# Substitutions in a minibinder against a jockey element polymerase

The target was the RNA-directed DNA polymerase from mobile element jockey, from Plakobranchus ocellatus.

Target sequence: MQAWGGPAATISLEKTLTVCSLYLPPNSPVSKLSLAELFEQLPKPFLVLGDFNAHSPAWGDSRRDGRGRMLEEFTAENDLIILNSGEQTCVHSAYHSTSAIDLAVASPSIAAECSWAAHSDLCGSDHFPIFLTLSSNFSSNVNTTSFNFK

Starting minibinder, 91 residues: MKSFEEKVKERLKKLSKDPSEEEIEKVAKELAEIVKEEAKKQKEPQLFIATHKKSDGGQRTFIFTVDPDGDDLEMHLFDSDGNSKKNYKYK

Here is the predicted structure of the unmutated complex.
């Protein structure tokens, strides 16, 4: 592999954090293998956040669906930490319900330094904005990437 | 006496459902000032992330990094589609 880590990524003076923005559409066939392939290409330590469209009580949803079970297993098998503290992340106005489907998944080495929250106002969206803080020195050393499972 | 979280929420509320690039940049600059002020109060290096979900299913991610002295701030703005990445340096 290659390819990645352009000049900025190869000149790490302190600690480089990879932040991946992820969208998993609700009806896309996503497997442990496809997630493993994505996560394996991320330089460590990393933080993956976005709409996983996955339901589990493990991160605050009242339901547990097949993708939720798969993600519980995937994260446990790969020593990954789900940072969600249990707040709902999405409002379904058509039937006045909420769900927790926006997740933040972190490398264990940084998880204890992270604080995650969903705000209580939708801010023009049907998902609550997510706020996350990390008390570590990453000032010039953040690598960003994105993945959309269209 | 508004908390940091409340100040962030107030600025994110200014985004419409499908905001223009100028609207996003304005909110990002306002967030950067709030983050810089908070980092100075804590006197510790900080990384702050905020997200805003787009109507097409993707999301915008704002990442603010503040150097160890709490004076210099960099902001990364990108979306889940990978089509837009912007870096800003403040001060």
């Amino acid at each position: 592999m290659q390819a990645w880590g352009g000049p900025a990524a190869t000149i790490s003076l302190e600690k480089t954090l990879t932040v991946c923005s992820l969208y998993l559409p609700p009806n896309s066939p996503v497997s442990k293998l496809s997630l493993a392939e994505l996560f394996e290409q991320l330089p460590k330590p990393f933080l993956v956040l976005g709409d996983f469209n996955a339901h589990s009580p493990a991160w605050g949803d009242s339901r547990r669906d097949g993708r939720g079970r798969m993600l519980e297993e995937f994260t446990a098998e790969n020593d990954l930490i789900i940072l969600n503290s249990g707040e709902q992340t999405c409002v379904h106005s058509a039937y006045h319900s909420t769900s927790a489907i926006d997740l933040a998944v972190a490398s264990p080495s940084i998880a204890a330094e992270c604080s995650w929250a969903a705000h209580s106002d939708l801010c023009g969206s049907d998902h609550f904005p997510i706020f996350l803080t990390l008390s570590s020195n990453f000032s010039s050393n953040v690598n960003t990437t994105s993945f959309n499972f269209k | 006496m508004k908390s940091f979280e409340e100040k962030v929420k107030e600025r994110l509320k200014k985004l419409s459902k499908d905001p223009s690039e100028e609207e996003i940049e304005k909110v990002a600059k306002e967030l950067a000032e709030i983050v810089k002020e908070e980092a100075k109060k804590q006197k510790e290096p900080q990384l702050f992330i905020a997200t805003h979900k787009k109507s097409d299913g993707g999301q915008r991610t704002f990442i603010f990094t503040v150097d160890p002295d709490g004076d210099d701030l960099e902001m990364h703005l990108f979306d889940s589609d990978g089509n837009s990445k912007k870096n800003y340096k403040y001060k």

All structures, and every verdict on whether a substitution strengthened, weakened or preserved binding, were computed rather than measured.

## Trial 1: F78K

In the starting design, which served as the first reference, Phe78 on the binder's third strand rested against target Ser21 and Thr144. With F78K, predicted affinity fell sharply, and the substitution was dropped.

Lys78 lay along target Thr144 and Thr145 and hydrogen-bonded to the Thr144 backbone, but no longer reached Ser21. Binder Thr61 gained a hydrogen bond to that serine, while binder His52 and Lys53 lost theirs to target Cys123 and Ser125. The site probably preferred a nonpolar side chain, since partly burying a charge means stripping away its water.

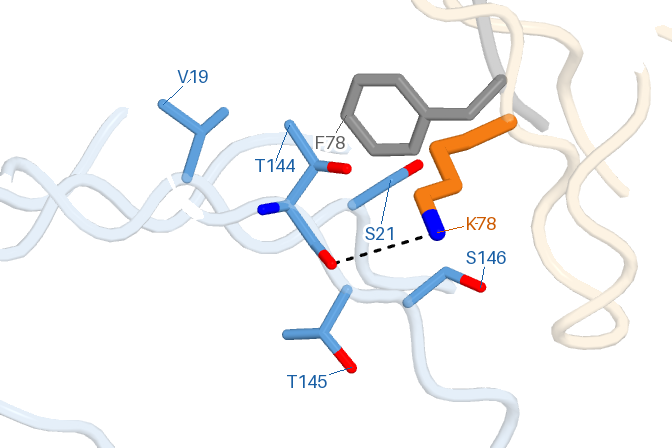
F78K, with the old side chain in gray, the new one in orange, and target residues including Ser21, Thr144 and Thr145 in blue. Each close-up shows one of several predicted models, with close polar atoms joined by dashes; only those that persist from model to model count as bonds in the text.

## Trial 2: K17F and Q59M

Binder Lys17, in a loop, touched target Gly124. Gln59, on the binder's second strand, hydrogen-bonded to target Ser21 and the backbone of target Leu49. The modelled interaction got weaker with K17F and Q59M, so neither was kept.

Phe17 contacted target Gly124 and Ser125, while Met59 leaned on target Gly50. Methionine cannot reproduce the hydrogen bonds of a glutamine amide, which may have been the cost, although the two substitutions were not separated.

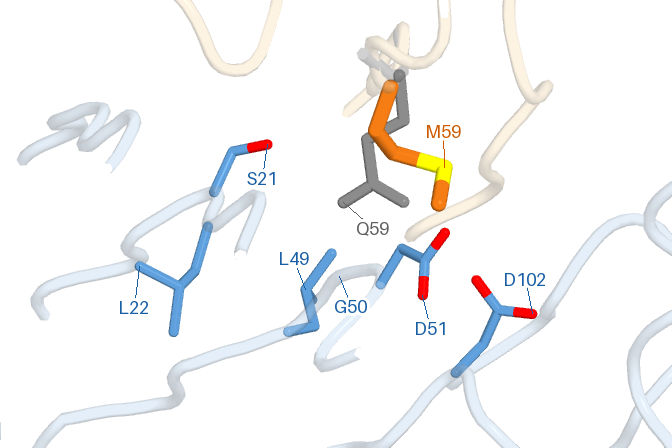
Q59M, shown with target Ser21, Leu49, Gly50 and their neighbors.

## Trial 3: F4L and K85R

Phe4, on the binder's first helix, had no lasting contact with the target, and Lys85, on its fourth strand, only grazed target Thr144. Together, F4L and K85R were predicted to be neutral, and the reference stood.

Leu4 likewise found no regular partner. Arg85 formed a hydrogen bond to target Thr144, but such a bond may add little when it merely replaces bonds to water.

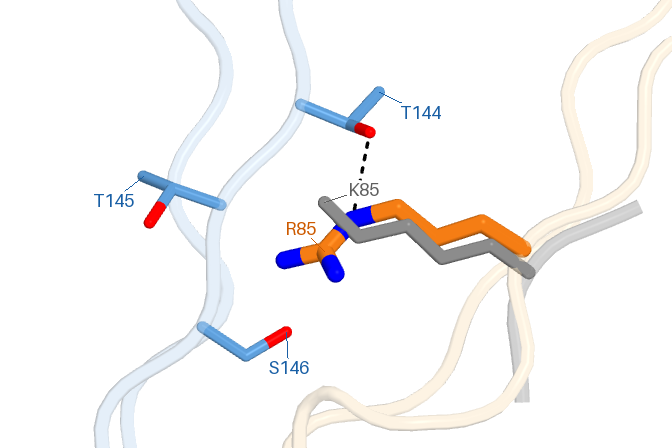
K85R beside target Thr144, Thr145 and Ser146.

## Trial 4: A50M and D81N

Ala50, on the binder's first strand, scarcely reached target Ile130 and Phe131, and binder loop residue Asp81 hydrogen-bonded to target Asn148. Predicted affinity rose with A50M and D81N, and this design became the reference.

Met50 settled against target Phe131, while Asn81 preserved the bond to Asn148 without the negative charge. A long, flexible, sulfur-containing side chain suits an aromatic surface, so better packing was a plausible explanation. Neither substitution was tested alone, however, and the gain belonged to the pair.

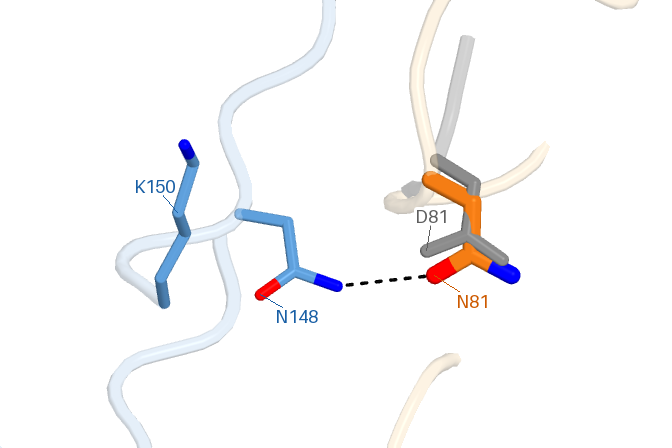
D81N with target Asn148 and Lys150.

## Trial 5: G57M and D79N

Gly57, on the binder's second strand, brushed target Tyr23 and Asp51. Asp79, on its third strand, used its backbone to hydrogen-bond to target Ser146. The combination of G57M and D79N was predicted to be deleterious and was discarded.

Asn79 retained the backbone bond, and Met57 made no consistent contact with the target. These contacts did not explain the decline. Losing glycine's backbone freedom or aspartate's charge might have contributed.

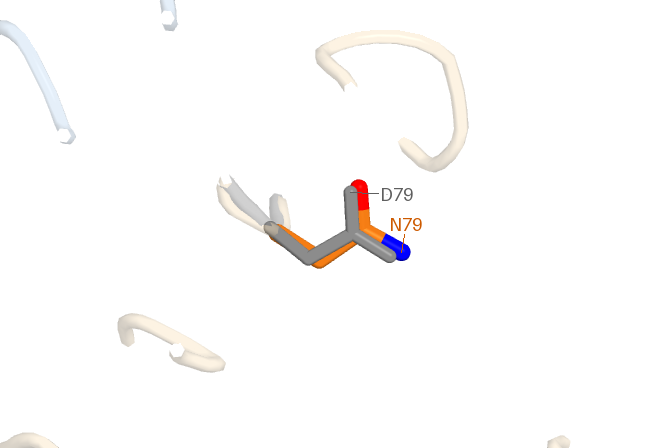
D79N, with no target residue near enough to be drawn.

## Trial 6: K13N and H76T

Lys13, on the binder's first helix, formed a salt bridge with target Asp121 and also touched Cys123. His76, on the binder's third strand, lay against target Val142. K13N and H76T left predicted affinity about where it was and were not carried forward.

Asn13 kept only the Cys123 contact, Thr76 just reached target Thr144, and binder Asn81 lost its bond to target Asn148. That so much could be given up at no clear cost suggested that these interactions, including the salt bridge, were secondary.

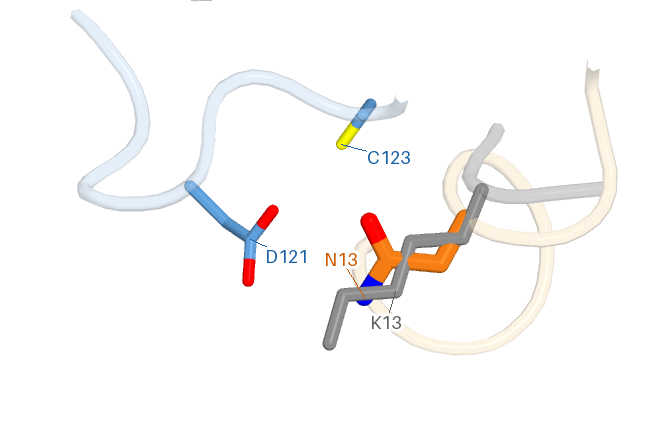
K13N next to target Asp121 and Cys123.

## Trial 7: K17Y

In the reference, binder Lys17 made only glancing contact with target Gly124. The modelled interaction was about as strong after K17Y, so lysine stayed.

Tyr17 rested on target Ser125 and hydrogen-bonded to Asp126. The benefit of these contacts may have been offset by the cost of holding a loop side chain still.

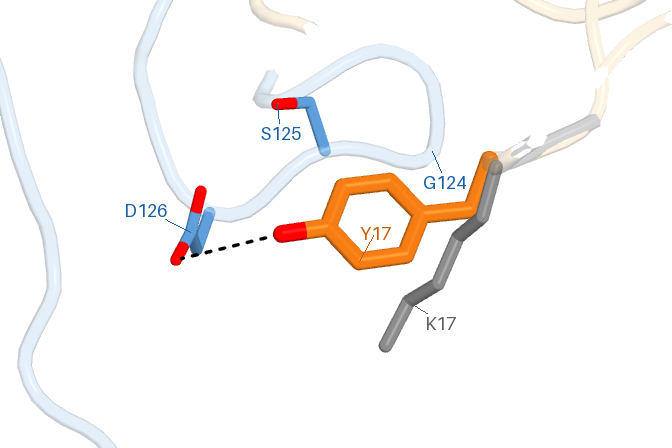
K17Y alongside target Gly124, Ser125 and Asp126.

## Trial 8: E5Q

Glu5, early in the binder's first helix, was at the limit of contact with target His119. E5Q was predicted to be neutral and was not adopted.

Gln5 skimmed target His119 and Phe131. Glutamine keeps roughly the shape of glutamate while removing its charge, so the negative charge here appeared to matter little.

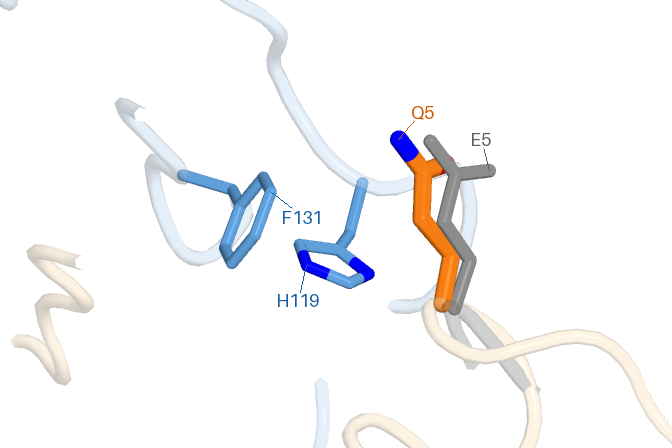
E5Q near target His119 and Phe131.

## Trial 9: V8Y

Val8, about a turn farther along the binder helix, sat against target His119. Predicted affinity held steady with V8Y, leaving the reference in place.

Tyr8 contacted both His119 and Phe131 of the target. There seemed to be room for a ring, but the added contact brought no clear advantage over valine.

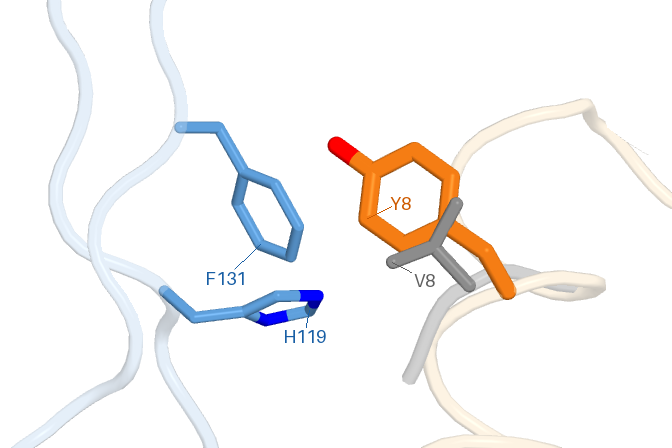
V8Y with target His119 and Phe131.

## Trial 10: E74L

Glu74, on the binder's third strand, had no persistent partner on the target. E74L made no appreciable difference to predicted affinity and was set aside.

Leu74 lightly touched target Ser140. Elsewhere, binder Ser16 met target Gly124, and binder Phe78 met target Val19. Position 74 was probably too peripheral for leucine to bury much nonpolar surface.

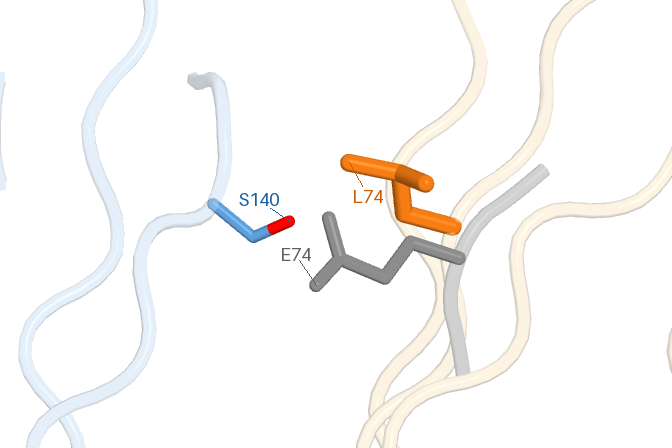
E74L and target Ser140.

## Trial 11: L15F and N81R

Leu15, on the binder's first helix, made marginal contact with target Cys123, and binder Asn81 hydrogen-bonded to target Asn148. With L15F and N81R, the modelled interaction was neither clearly stronger nor weaker, and the reference was retained.

Phe15 still only brushed Cys123. Arg81 stayed near Asn148 without the hydrogen bond, and binder Gln59 lost its bond to the backbone of target Leu49. As in trial 6, the bond to Asn148 appeared dispensable.

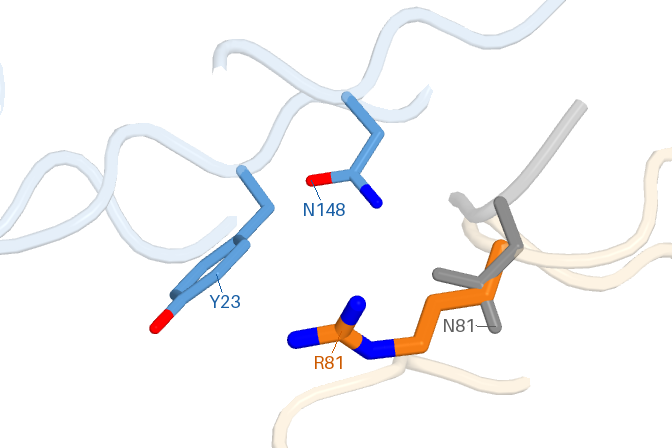
N81R with target Tyr23 and Asn148.

## Trial 12: I49W and K53L

Both substitutions lay on the binder's first strand. Ile49 nestled against target Val19 and Leu132 and paired with Leu132 backbone to backbone. Binder Lys53 formed a salt bridge with target Asp51, touched His127 and hydrogen-bonded through its backbone to Ser125. Predicted affinity was far lower with I49W and K53L, and both were rejected.

The binder shifted on the target. Trp49 pressed against target Leu49, Gly50, Trp116 and Ile130, giving up the pairing with Leu132, while Leu53 touched only target Asp126. Binder Thr51 also lost a hydrogen bond to the Ile130 backbone. Tryptophan's bulk, the missing salt bridge or both could have been responsible.

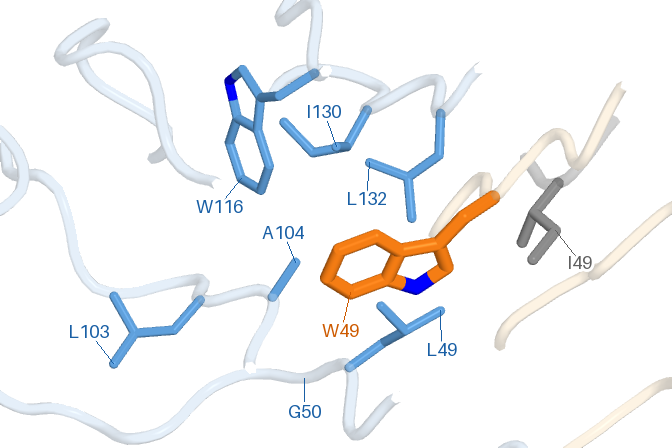
I49W among target residues including Leu49, Trp116, Ile130 and Leu132.

## Trial 13: I49W and H76R

Here I49W was paired with H76R, and Lys53 was left alone. In the reference, binder Ile49 contacted target Val19 and Leu132, and binder His76 touched target Val142. The modelled interaction got much weaker, so the reference did not change.

The binder again moved. Trp49 contacted target Leu49, Gly50, Asp102 and Ile130, and its backbone paired with Ile130 instead of Leu132. Arg76 hydrogen-bonded to target Thr144, but on the binder helix Leu12 lost target Cys123 and Pro129, and Lys13 lost its salt bridge. The new backbone partner suggested that the strand had slipped out of register to accommodate the large indole ring.

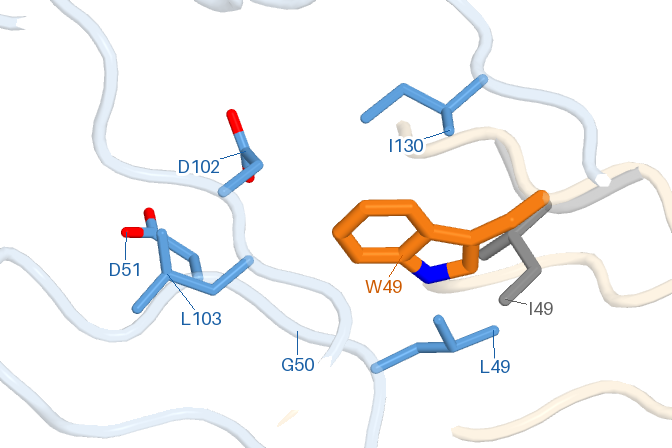
I49W, with the old binder laid onto the new pose, near target Leu49, Gly50, Asp102 and Ile130.

## Trial 14: F4E and I49W

In this reference, unlike the starting design, binder Phe4 rested on target Phe131, while binder Ile49 held its place against target Val19 and Leu132. F4E with I49W was predicted to be strongly deleterious and was abandoned.

Glu4 had no stable contact with the target. The binder was displaced, with Trp49 once more paired to the backbone of target Ile130 and surrounded by target residues including Leu49, Leu103 and Trp116. Binder Leu12 and Lys13 suffered the same losses as in trial 13. I49W was never tested alone, but three large predicted losses with different companions, each with a shifted binder, pointed to tryptophan as the likely cause.

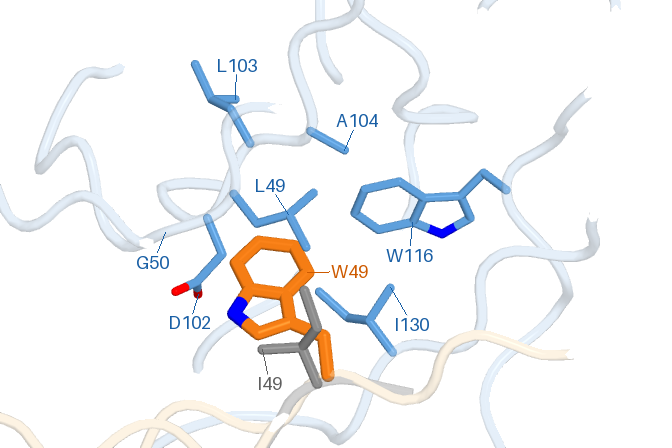
I49W, with the old binder superimposed on the new pose, amid target residues including Leu49, Leu103, Trp116 and Ile130.

## Trial 15: F78L

Phe78, on the binder's third strand, still lay against target Ser21 and Thr144. Predicted affinity was higher with F78L, and this design became the reference.

Leu78 kept both contacts. Elsewhere, binder Lys9 took over from Lys13 in the salt bridge to target Asp121, and binder Ser16 and His52 gained contacts with target Gly124 and Ser125, respectively. Binder Gln59 lost its hydrogen bonds, so their loss in trial 2 was unlikely to be the whole explanation there. Leucine, smaller than phenylalanine and without lysine's charge, may have preserved nonpolar packing while letting the binder seat itself better.

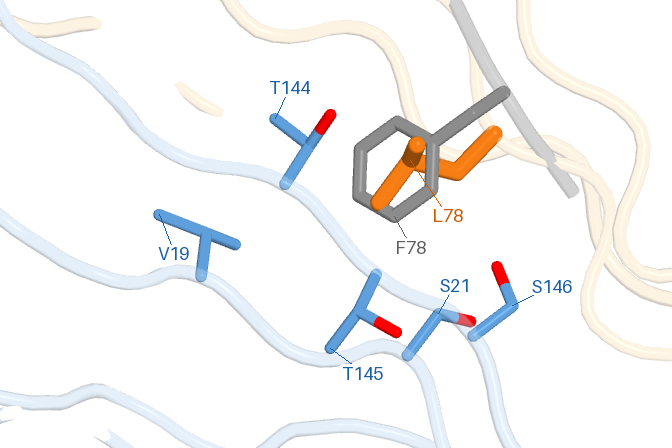
F78L with target Val19, Ser21, Thr144 and nearby residues.

## The final design

The best design overall carried A50M, F78L and D81N. Its predicted affinity was far higher than that of the starting design, and its interface was modelled with confidence.

Final sequence: MKSFEEKVKERLKKLSKDPSEEEIEKVAKELAEIVKEEAKKQKEPQLFIMTHKKSDGGQRTFIFTVDPDGDDLEMHLLDSNGNSKKNYKYK

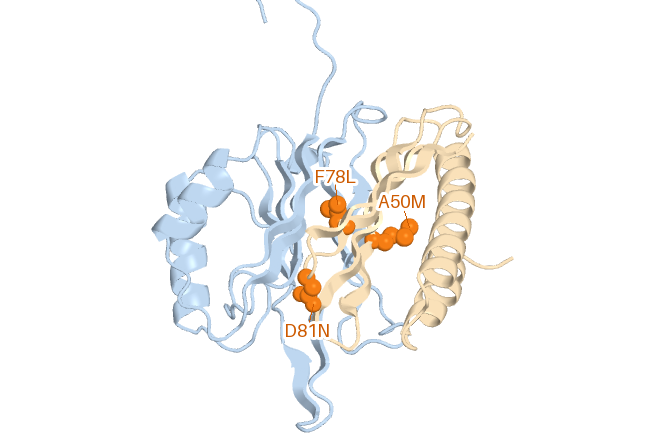
The whole final complex, with the target in pale blue, the binder in pale orange and the side chains that differ from the start as orange spheres.

## What this target wants from a binder

The predictions favored a binder whose first strand paired with the target's strand in a particular register, with binder Leu47, Ile49 and Thr51 bonded through their backbones to target Leu134, Leu132 and Ile130. Position 49 suited a moderately sized, branched nonpolar side chain against target Val19 and Leu132. Methionine at binder position 50 reached target Phe131 and was favored together with a neutral Asn81. At the end of the strand, binder His52 bonded to the backbone of target Cys123, and a positive Lys53 met target Asp51, although their individual contributions were not isolated.

Two regions supported this strand. The binder's first helix placed nonpolar Leu12 against target Cys123 and Pro129, and its third strand presented position 78 to target Ser21 and Thr144. There the predictions preferred compact, nonpolar leucine to phenylalanine, and strongly disfavored lysine.

They also argued strongly against tryptophan at binder position 49, and more mildly against the pairs K17F with Q59M and G57M with D79N. Extra contacts from binder positions 8, 17, 74 and 85 brought no clear predicted gain. The favored designs kept the strand pairing intact and placed well-fitting nonpolar side chains around it.